Researcher: The target is a bacterial DUF4258 domain-containing protein.

Target sequence: MWDERLVGAIVRAAREDLQQQKWARDFADKLKERGITISLLNRAIIDADAIVLYRHKGRYVIGFCHERLQIIAAWSPRHPSRWVTSFRRPEVLRYLLRAEDAELLWAKG

Starting minibinder: MTEDEALRRLAELALRAARGETVEADPEEFARIRAAIPDGAVVLFEVETEDGRLVTFLIAIADGRALLKQLDRPRLVFIVDPETGRILRSERPR

Backbone model:
Amino acid sequence: MWDERLVGAIVRAAREDLQQQKWARDFADKLKERGITISLLNRAIIDADAIVLYRHKGRYVIGFCHERLQIIAAWSPRHPSRWVTSFRRPEVLRYLLRAEDAELLWAKG
Amino acid sequence: MTEDEALRRLAELALRAARGETVEADPEEFARIRAAIPDGAVVLFEVETEDGRLVTFLIAIADGRALLKQLDRPRLVFIVDPETGRILRSERPR
Repeated sequence: MWDERLVGAIVRAAREDLQQQKWARDFADKLKERGITISLLNRAIIDADAIVLYRHKGRYVIGFCHERLQIIAAWSPRHPSRWVTSFRRPEVLRYLLRAEDAELLWAKG
Repeated sequence: MTEDEALRRLAELALRAARGETVEADPEEFARIRAAIPDGAVVLFEVETEDGRLVTFLIAIADGRALLKQLDRPRLVFIVDPETGRILRSERPR
């Protein structure tokens, strides 16, 4: 129950930021270069297989992992910029769990 | 009360609860805290303990409740009841 409410809050906040385009300019350029549409990003968030908290360049970031789509979508709950990056690779969960201070917040099933 | 002050107060209460104290926030104080933090907010907030250690909380306001997760204690979650101000310690089993 408690983790479910926390996960729900994370997903809603991340999606709200996406709808309001709260991201750095290079975020959109990165997505374009990598062939990741906003539609794919939304799918990765909504149907994520796992949510991982990790440190990237000294800052905590929340990663949404979608194994089938092979997408990692990284969001920071800090003001003013919220979306950080997104990219594709195989074994997205295993990859992200090797990151600094990685902690699995939630996993499907 | 500012958002930062409210977040700090919540984190301080959670640190007391983490030590095993029974913690109840004054209902009027909690109402001020709630008013200072937007509903639906999700924020990483860092506090320094009395012994100089840095602790980071992931704080969420969801469904009128405040939820706090201490990041160096992955299964430890605190939930604040909006009507009573009670801080409930929860630790998820595997």

Modeller: Nothing here is measured; all structures and effects on binding are model predictions.

Researcher: The first trial is L58A+L71V. Binder L58 rests against target P77, and L71 against target L53 and Y60. Does the variant outperform the starting design?

Modeller: No, it is predicted to underperform badly, with no reliable docking. Shortening both leucines probably removes needed hydrophobic contact, though their effects can't be separated.

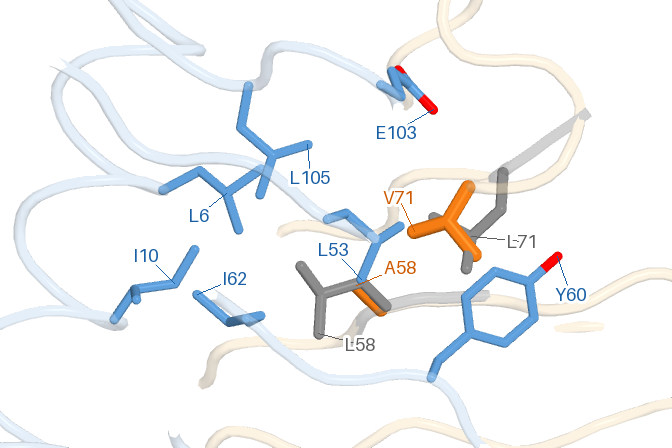
L58A+L71V laid onto the earlier pose near target L53, Y60 and I62, with old side chains gray, new ones orange and target residues blue. Throughout, dashed lines are the polar contacts of just the one model drawn; some don't hold up in repeat predictions, and the text doesn't count them.

Researcher: In A66V+L67F, A66 has no lasting contact, while L67 grazes target W2, R5 and L6. Is this a poorer binder?

Modeller: No, a better one by prediction, and it becomes the parent, the design that further mutations build on. F67 settles against target L6, V66 stays off the interface, and the pose shifts, adding a hydrogen bond from binder V42's backbone to target R82. The ring may fill space better, but neither mutation is tested alone.

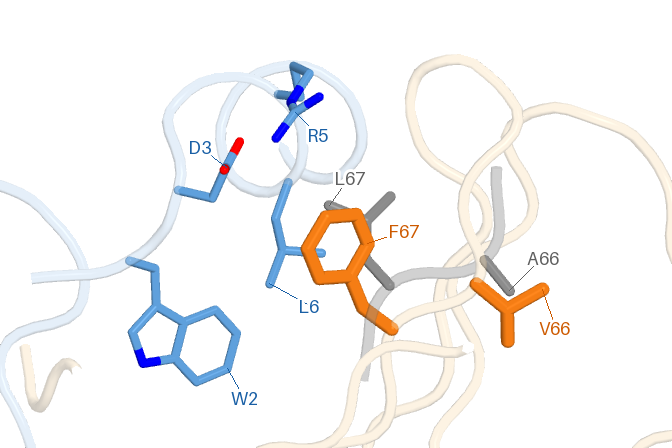
A66V+L67F with target W2, D3, R5 and L6.

Researcher: Take K69Q+D72V. K69 touches target W2 and forms a salt bridge with E103; D72 pairs with target R55 and hydrogen-bonds to Y60. Keep it or drop it?

Modeller: Drop it; predicted binding suffers greatly. Q69 hydrogen-bonds to W2, but V72 loses contact, and neither neutral side chain can form a salt bridge. Those lost polar links may explain it.

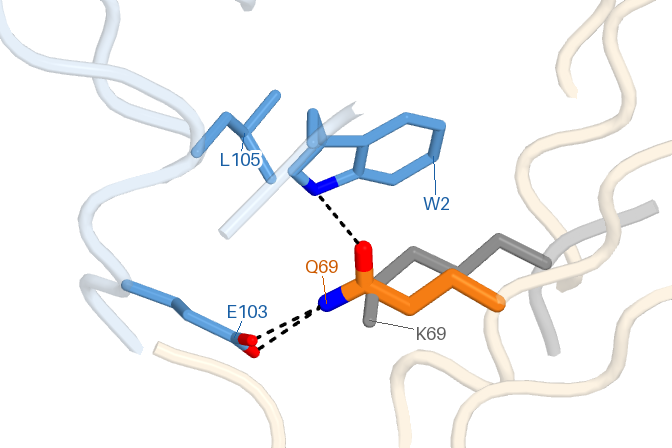
K69Q with target W2, E103 and L105.

Researcher: In V43F+L71W, V43 brushes target P77, while L71 meets target L53 and Y60, its backbone bonding to Y60. Where does this land relative to the parent?

Modeller: Far below it in the model, with no dependable placement. Tryptophan may be too bulky for the leucine's site, though F43 could also be responsible.

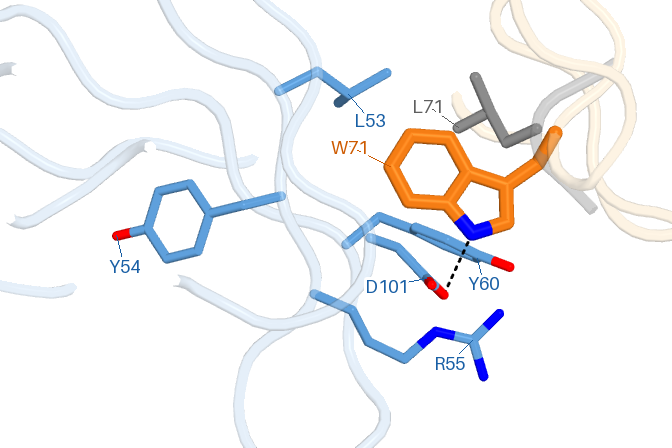
L71W with target L53, R55 and Y60.

Researcher: For A60V+R75I, binder A60 hardly reaches target L6; R75 pairs with target E103 and bonds to D101's backbone. Does this make a better binder?

Modeller: No, a worse one is predicted. V60 meets L6 and I75 touches E103, but the pose shifts and the arginine's polar links vanish. This acidic patch probably prefers a positive charge, although V60 may contribute.

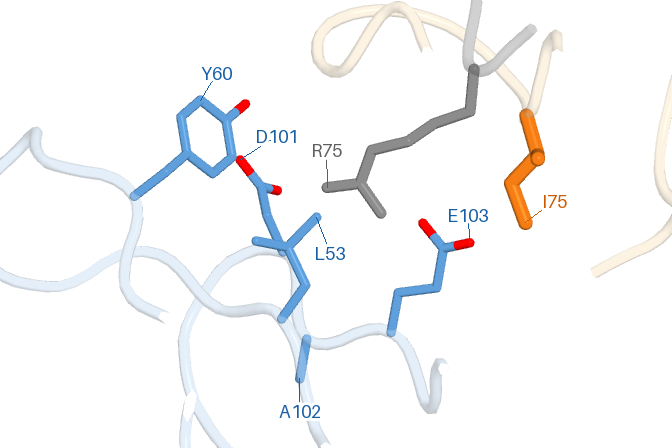
R75I with target D101, A102 and E103.

Researcher: A62E replaces an alanine lying against target R5. Does it outperform the parent?

Modeller: No, it is expected to underperform. E62 touches target A9 and forms a salt bridge with R12, but R5 contacts and the binder's bond to target R82 disappear. The new charge pair apparently doesn't repay the disturbance.

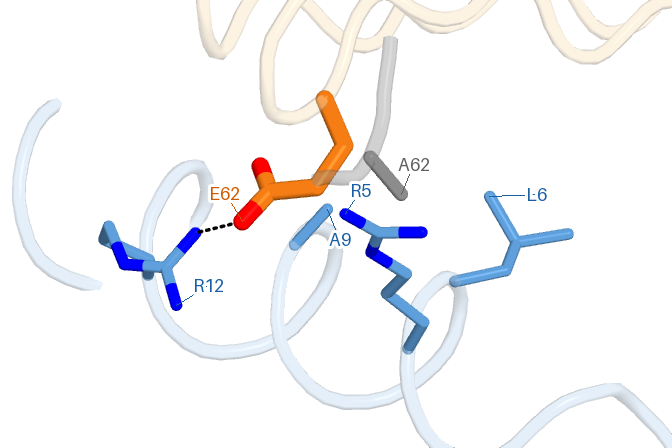
A62E with target R5, A9 and R12.

Researcher: L44W changes a first-strand leucine that touches target Y60 and S76 through R78, and bonds backbone to backbone with P77. Is it a poorer binder?

Modeller: Yes, the model rates it poorer. W44 additionally reaches target L53 and I62, but the backbone bonds to target P77 and R82 go. Its bulk may push the strand out of position.

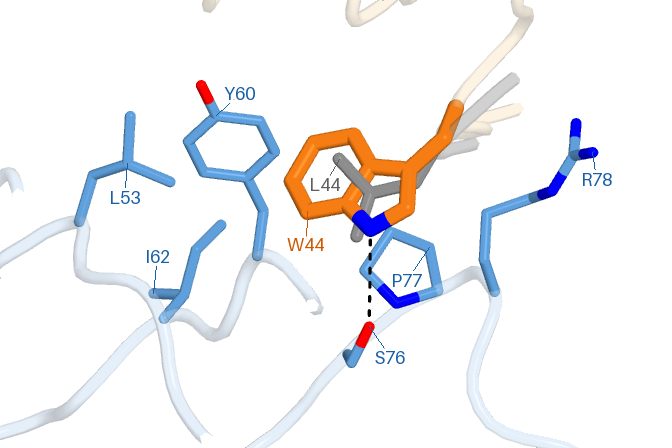
L44W with target L53, Y60, I62 and P77.

Researcher: L44H+F67M changes that same leucine and the phenylalanine against target L6. Would you keep it?

Modeller: No, computed binding falls sharply. H44 still touches target Y60, P77 and R78, but without the backbone bond, while M67 meets target R5 and L6. Histidine may seat the strand poorly, though methionine could share the blame.

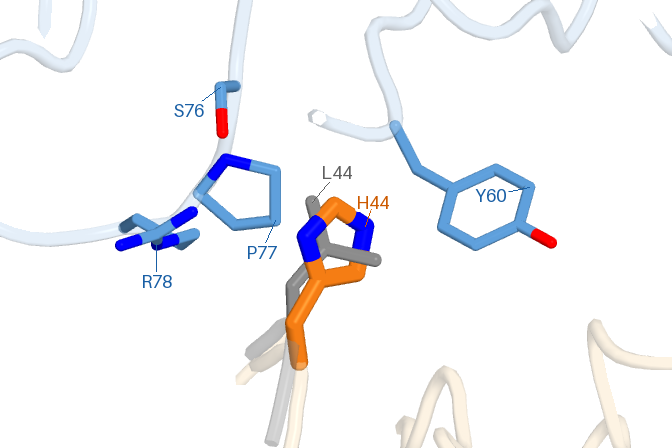
L44H with target Y60, S76, P77 and R78.

Researcher: F45G removes a first-strand side chain with no persistent target contact. Where does it land?

Modeller: Above the parent in predicted binding, so it is carried forward. G45 makes no contact either, but binder V43 now meets target H79, and binder E46 pairs with target R78. L44 lets go of target Y60 and S76. Removing the ring may let the strand settle differently.

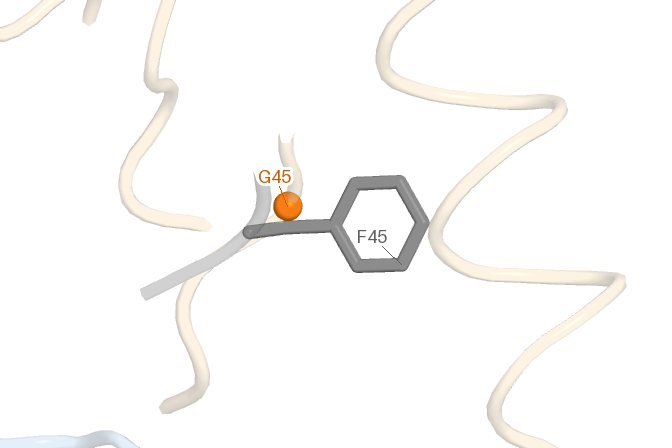
F45G, with no target residue close enough to draw.

Researcher: D72Y replaces the loop aspartate linked to target R55 and Y60. Does it improve the binder?

Modeller: No, the prediction is much worse, without a trustworthy complex. As with valine earlier, the small acidic group is gone, which suggests that its charge or compact hydrogen bonding matters here.

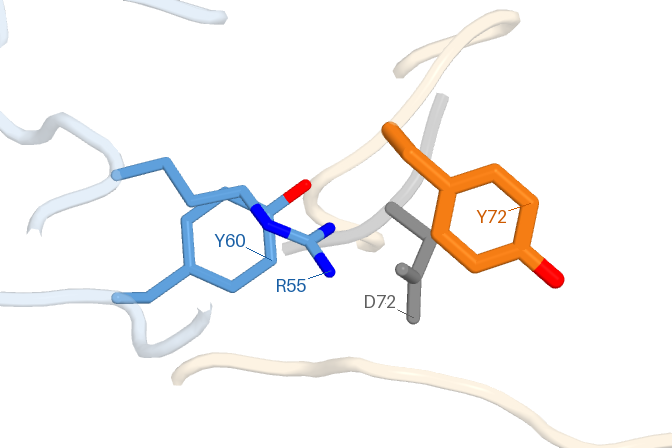
D72Y with target R55 and Y60.

Researcher: In F67D+I79Y, F67 covers target D3, R5 and L6, while I79 just skims R5. Does this outperform the parent?

Modeller: No, it falls far short in the model. D67 scarcely reaches L6, and Y79 finds no stable partner. Aspartate likely suits neither the greasy L6 nor the acidic D3, but the tyrosine's share is unknown.

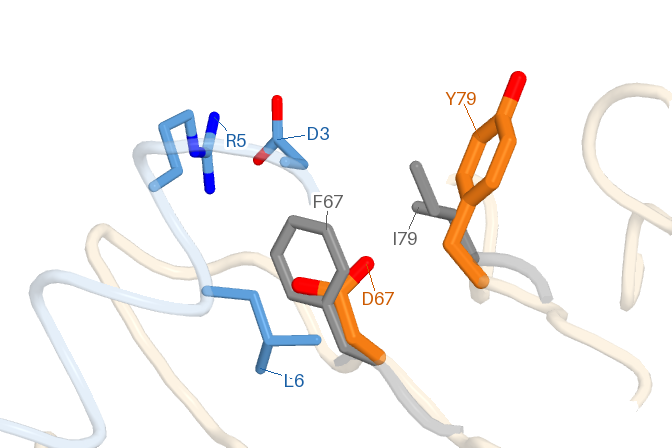
F67D+I79Y with target D3, R5 and L6.

Researcher: L44D alters the leucine, which now touches target P77 and R78 and retains its backbone bond. Is this a poorer binder?

Modeller: Yes, much poorer by prediction, and its placement is uncertain. Even with R78 nearby, burying a charge against proline is probably costly.

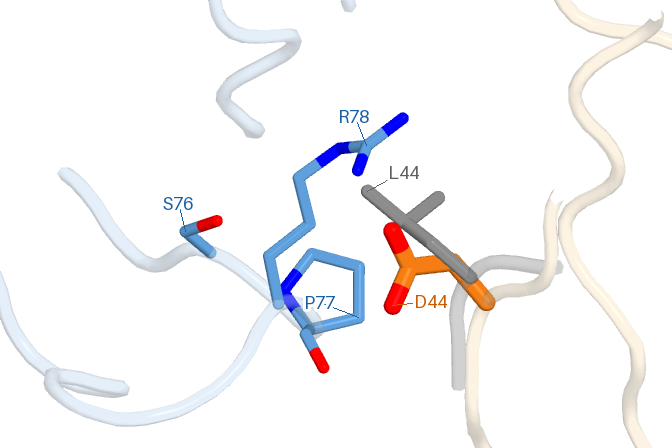
L44D with target S76, P77 and R78.

Researcher: L44V puts a smaller hydrophobic residue at that same site. Keep or drop?

Modeller: Drop it; modelled binding suffers heavily. V44 still touches target P77 and R78, but the backbone bond is lost, as with tryptophan and histidine. Leucine's particular shape seems to hold the backbones together.

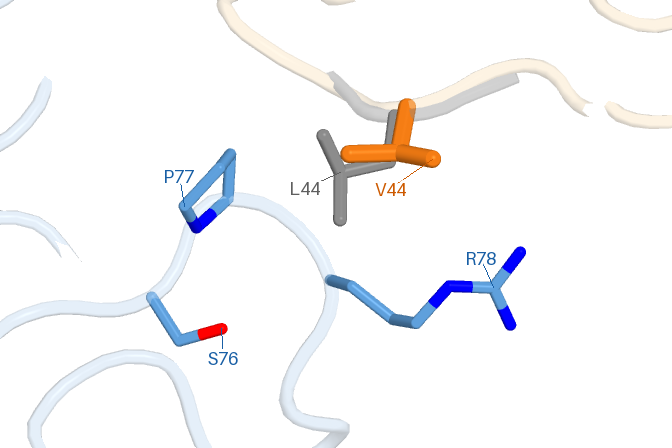
L44V with target S76, P77 and R78.

Researcher: V42I enlarges a valine nestled among target A9, I10, A13 and W75, its backbone bonded to R82. Where does it land?

Modeller: Far below the parent, the model says, with no convincing docking. The pocket may have no room for even an extra methyl group.

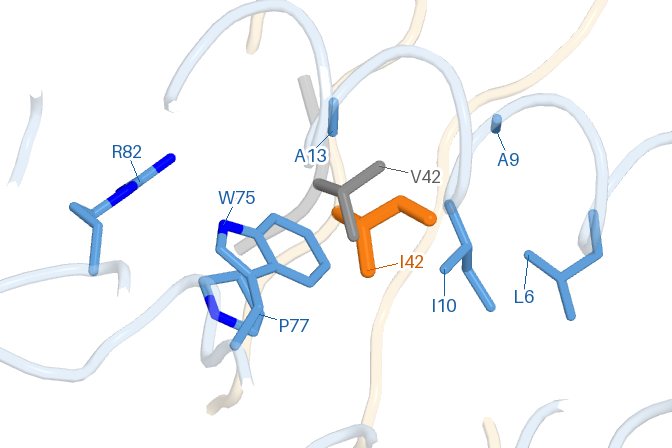
V42I with target A9, I10, A13 and W75.

Researcher: K69M replaces the lysine that touches target W2 and pairs with E103. Does that make a better binder?

Modeller: No, predicted binding is about the same, and the parent stays. M69 keeps the W2 contact without the salt bridge, while several contacts change elsewhere. The long nonpolar stem may matter more than the charge, which points toward D72V as the likelier problem in K69Q+D72V.

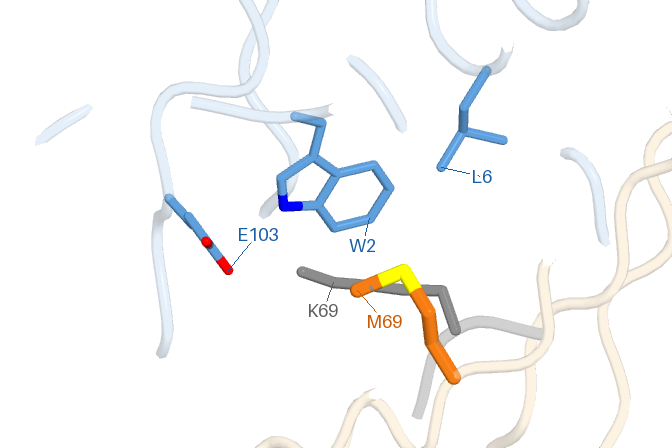
K69M with target W2, L6 and E103.

Researcher: V42A shrinks the valine in the pocket of target A9, I10, A13 and W75. Does it outperform the parent?

Modeller: No, it is predicted to do far worse. A42 keeps A9 and I10 but loses A13, W75 and the bond to target R82. Given the isoleucine result, the pocket appears sized for valine.

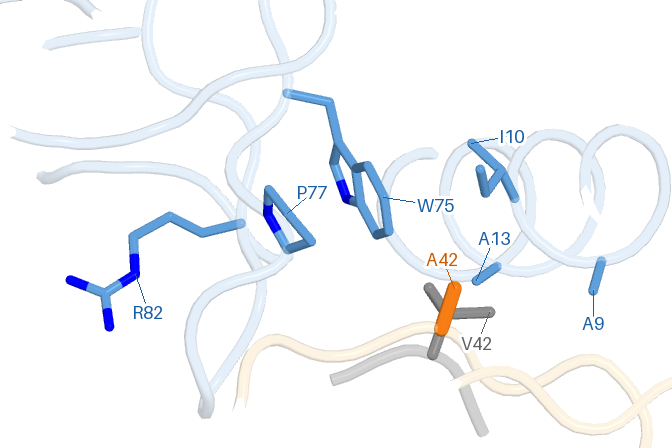
V42A with target A9, I10, A13 and W75.

Researcher: V77L lengthens a fourth-strand valine that has no regular contact in this parent. Is it a poorer binder?

Modeller: No, it is predicted to be far better and becomes the parent. L77 reaches target D3 and binder K69 meets target L6, though K69 loses its salt bridge. Binder R73 bonds to target A102's backbone, and R75 pairs with target D101. The D3 contact alone hardly explains so large a gain; the surrounding adjustments probably contribute.

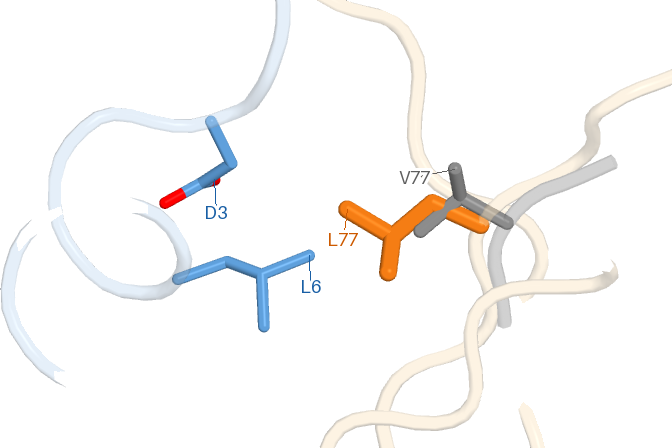
V77L with target D3 and L6.

Researcher: In F67V+R92Q, F67 lies against target R5 and L6; R92 covers target M1 and W2 and bonds to M1's backbone. Would you keep it?

Modeller: No, expected binding drops steeply. V67 retains only L6, Q92 only brushes the target, and the bond to M1 disappears. Both shorter side chains probably cover the target's N-terminus less well, but their shares are unresolved.

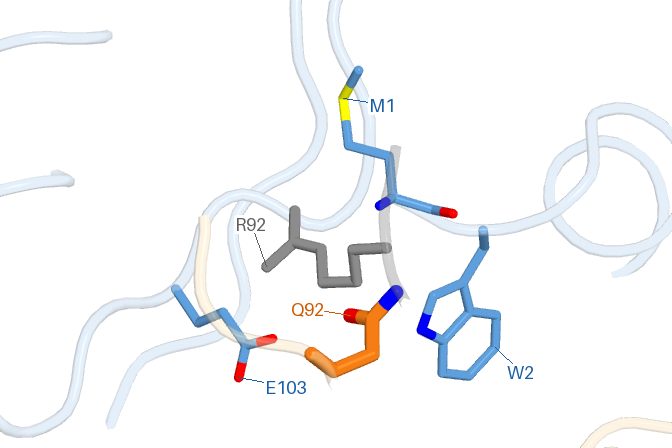
R92Q near target M1, W2 and E103, with the old binder laid onto the new pose.

Researcher: Which design is best overall?

Modeller: The one carrying F45G+A66V+L67F+V77L. It is predicted to bind far better than the start, with a confidently modelled interface.

Final sequence: MTEDEALRRLAELALRAARGETVEADPEEFARIRAAIPDGAVVLGEVETEDGRLVTFLIAIADGRVFLKQLDRPRLLFIVDPETGRILRSERPR

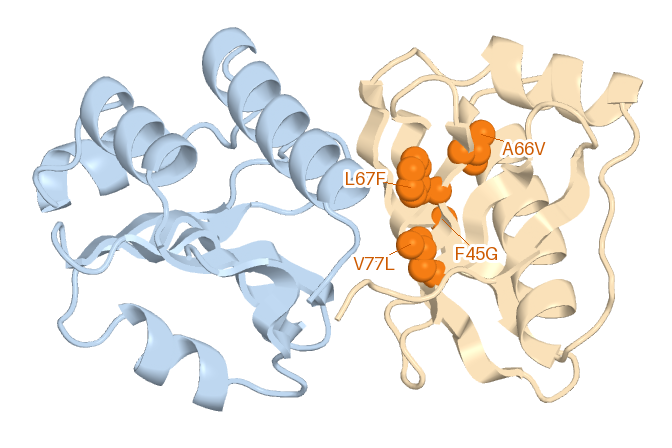
The final complex, with the target pale blue, the binder pale orange and side chains that differ from the start as orange spheres.

Researcher: What does this target want from a binder?

Modeller: The predictions favor closely fitted hydrophobic residues: valine at binder 42 in the pocket beside target W75, leucine at 44 with its backbone bonded to target P77, and leucine at 77 near target D3. Glycine beats phenylalanine at 45, apparently indirectly. Paired mutations give weaker support for L58 against target P77, L71 against target L53 and Y60, and F67 against target L6.

Among polar residues, they favor binder D72 bonding to target Y60 and, less certainly, R75 at target D101 and E103, and R92 at target M1. Position 69 accepts lysine or methionine against target W2.

They argue against resizing V42, replacing L44, putting hydrophobic residues at 72, and adding contacts at the expense of existing fit, as A62E and L44W appear to do.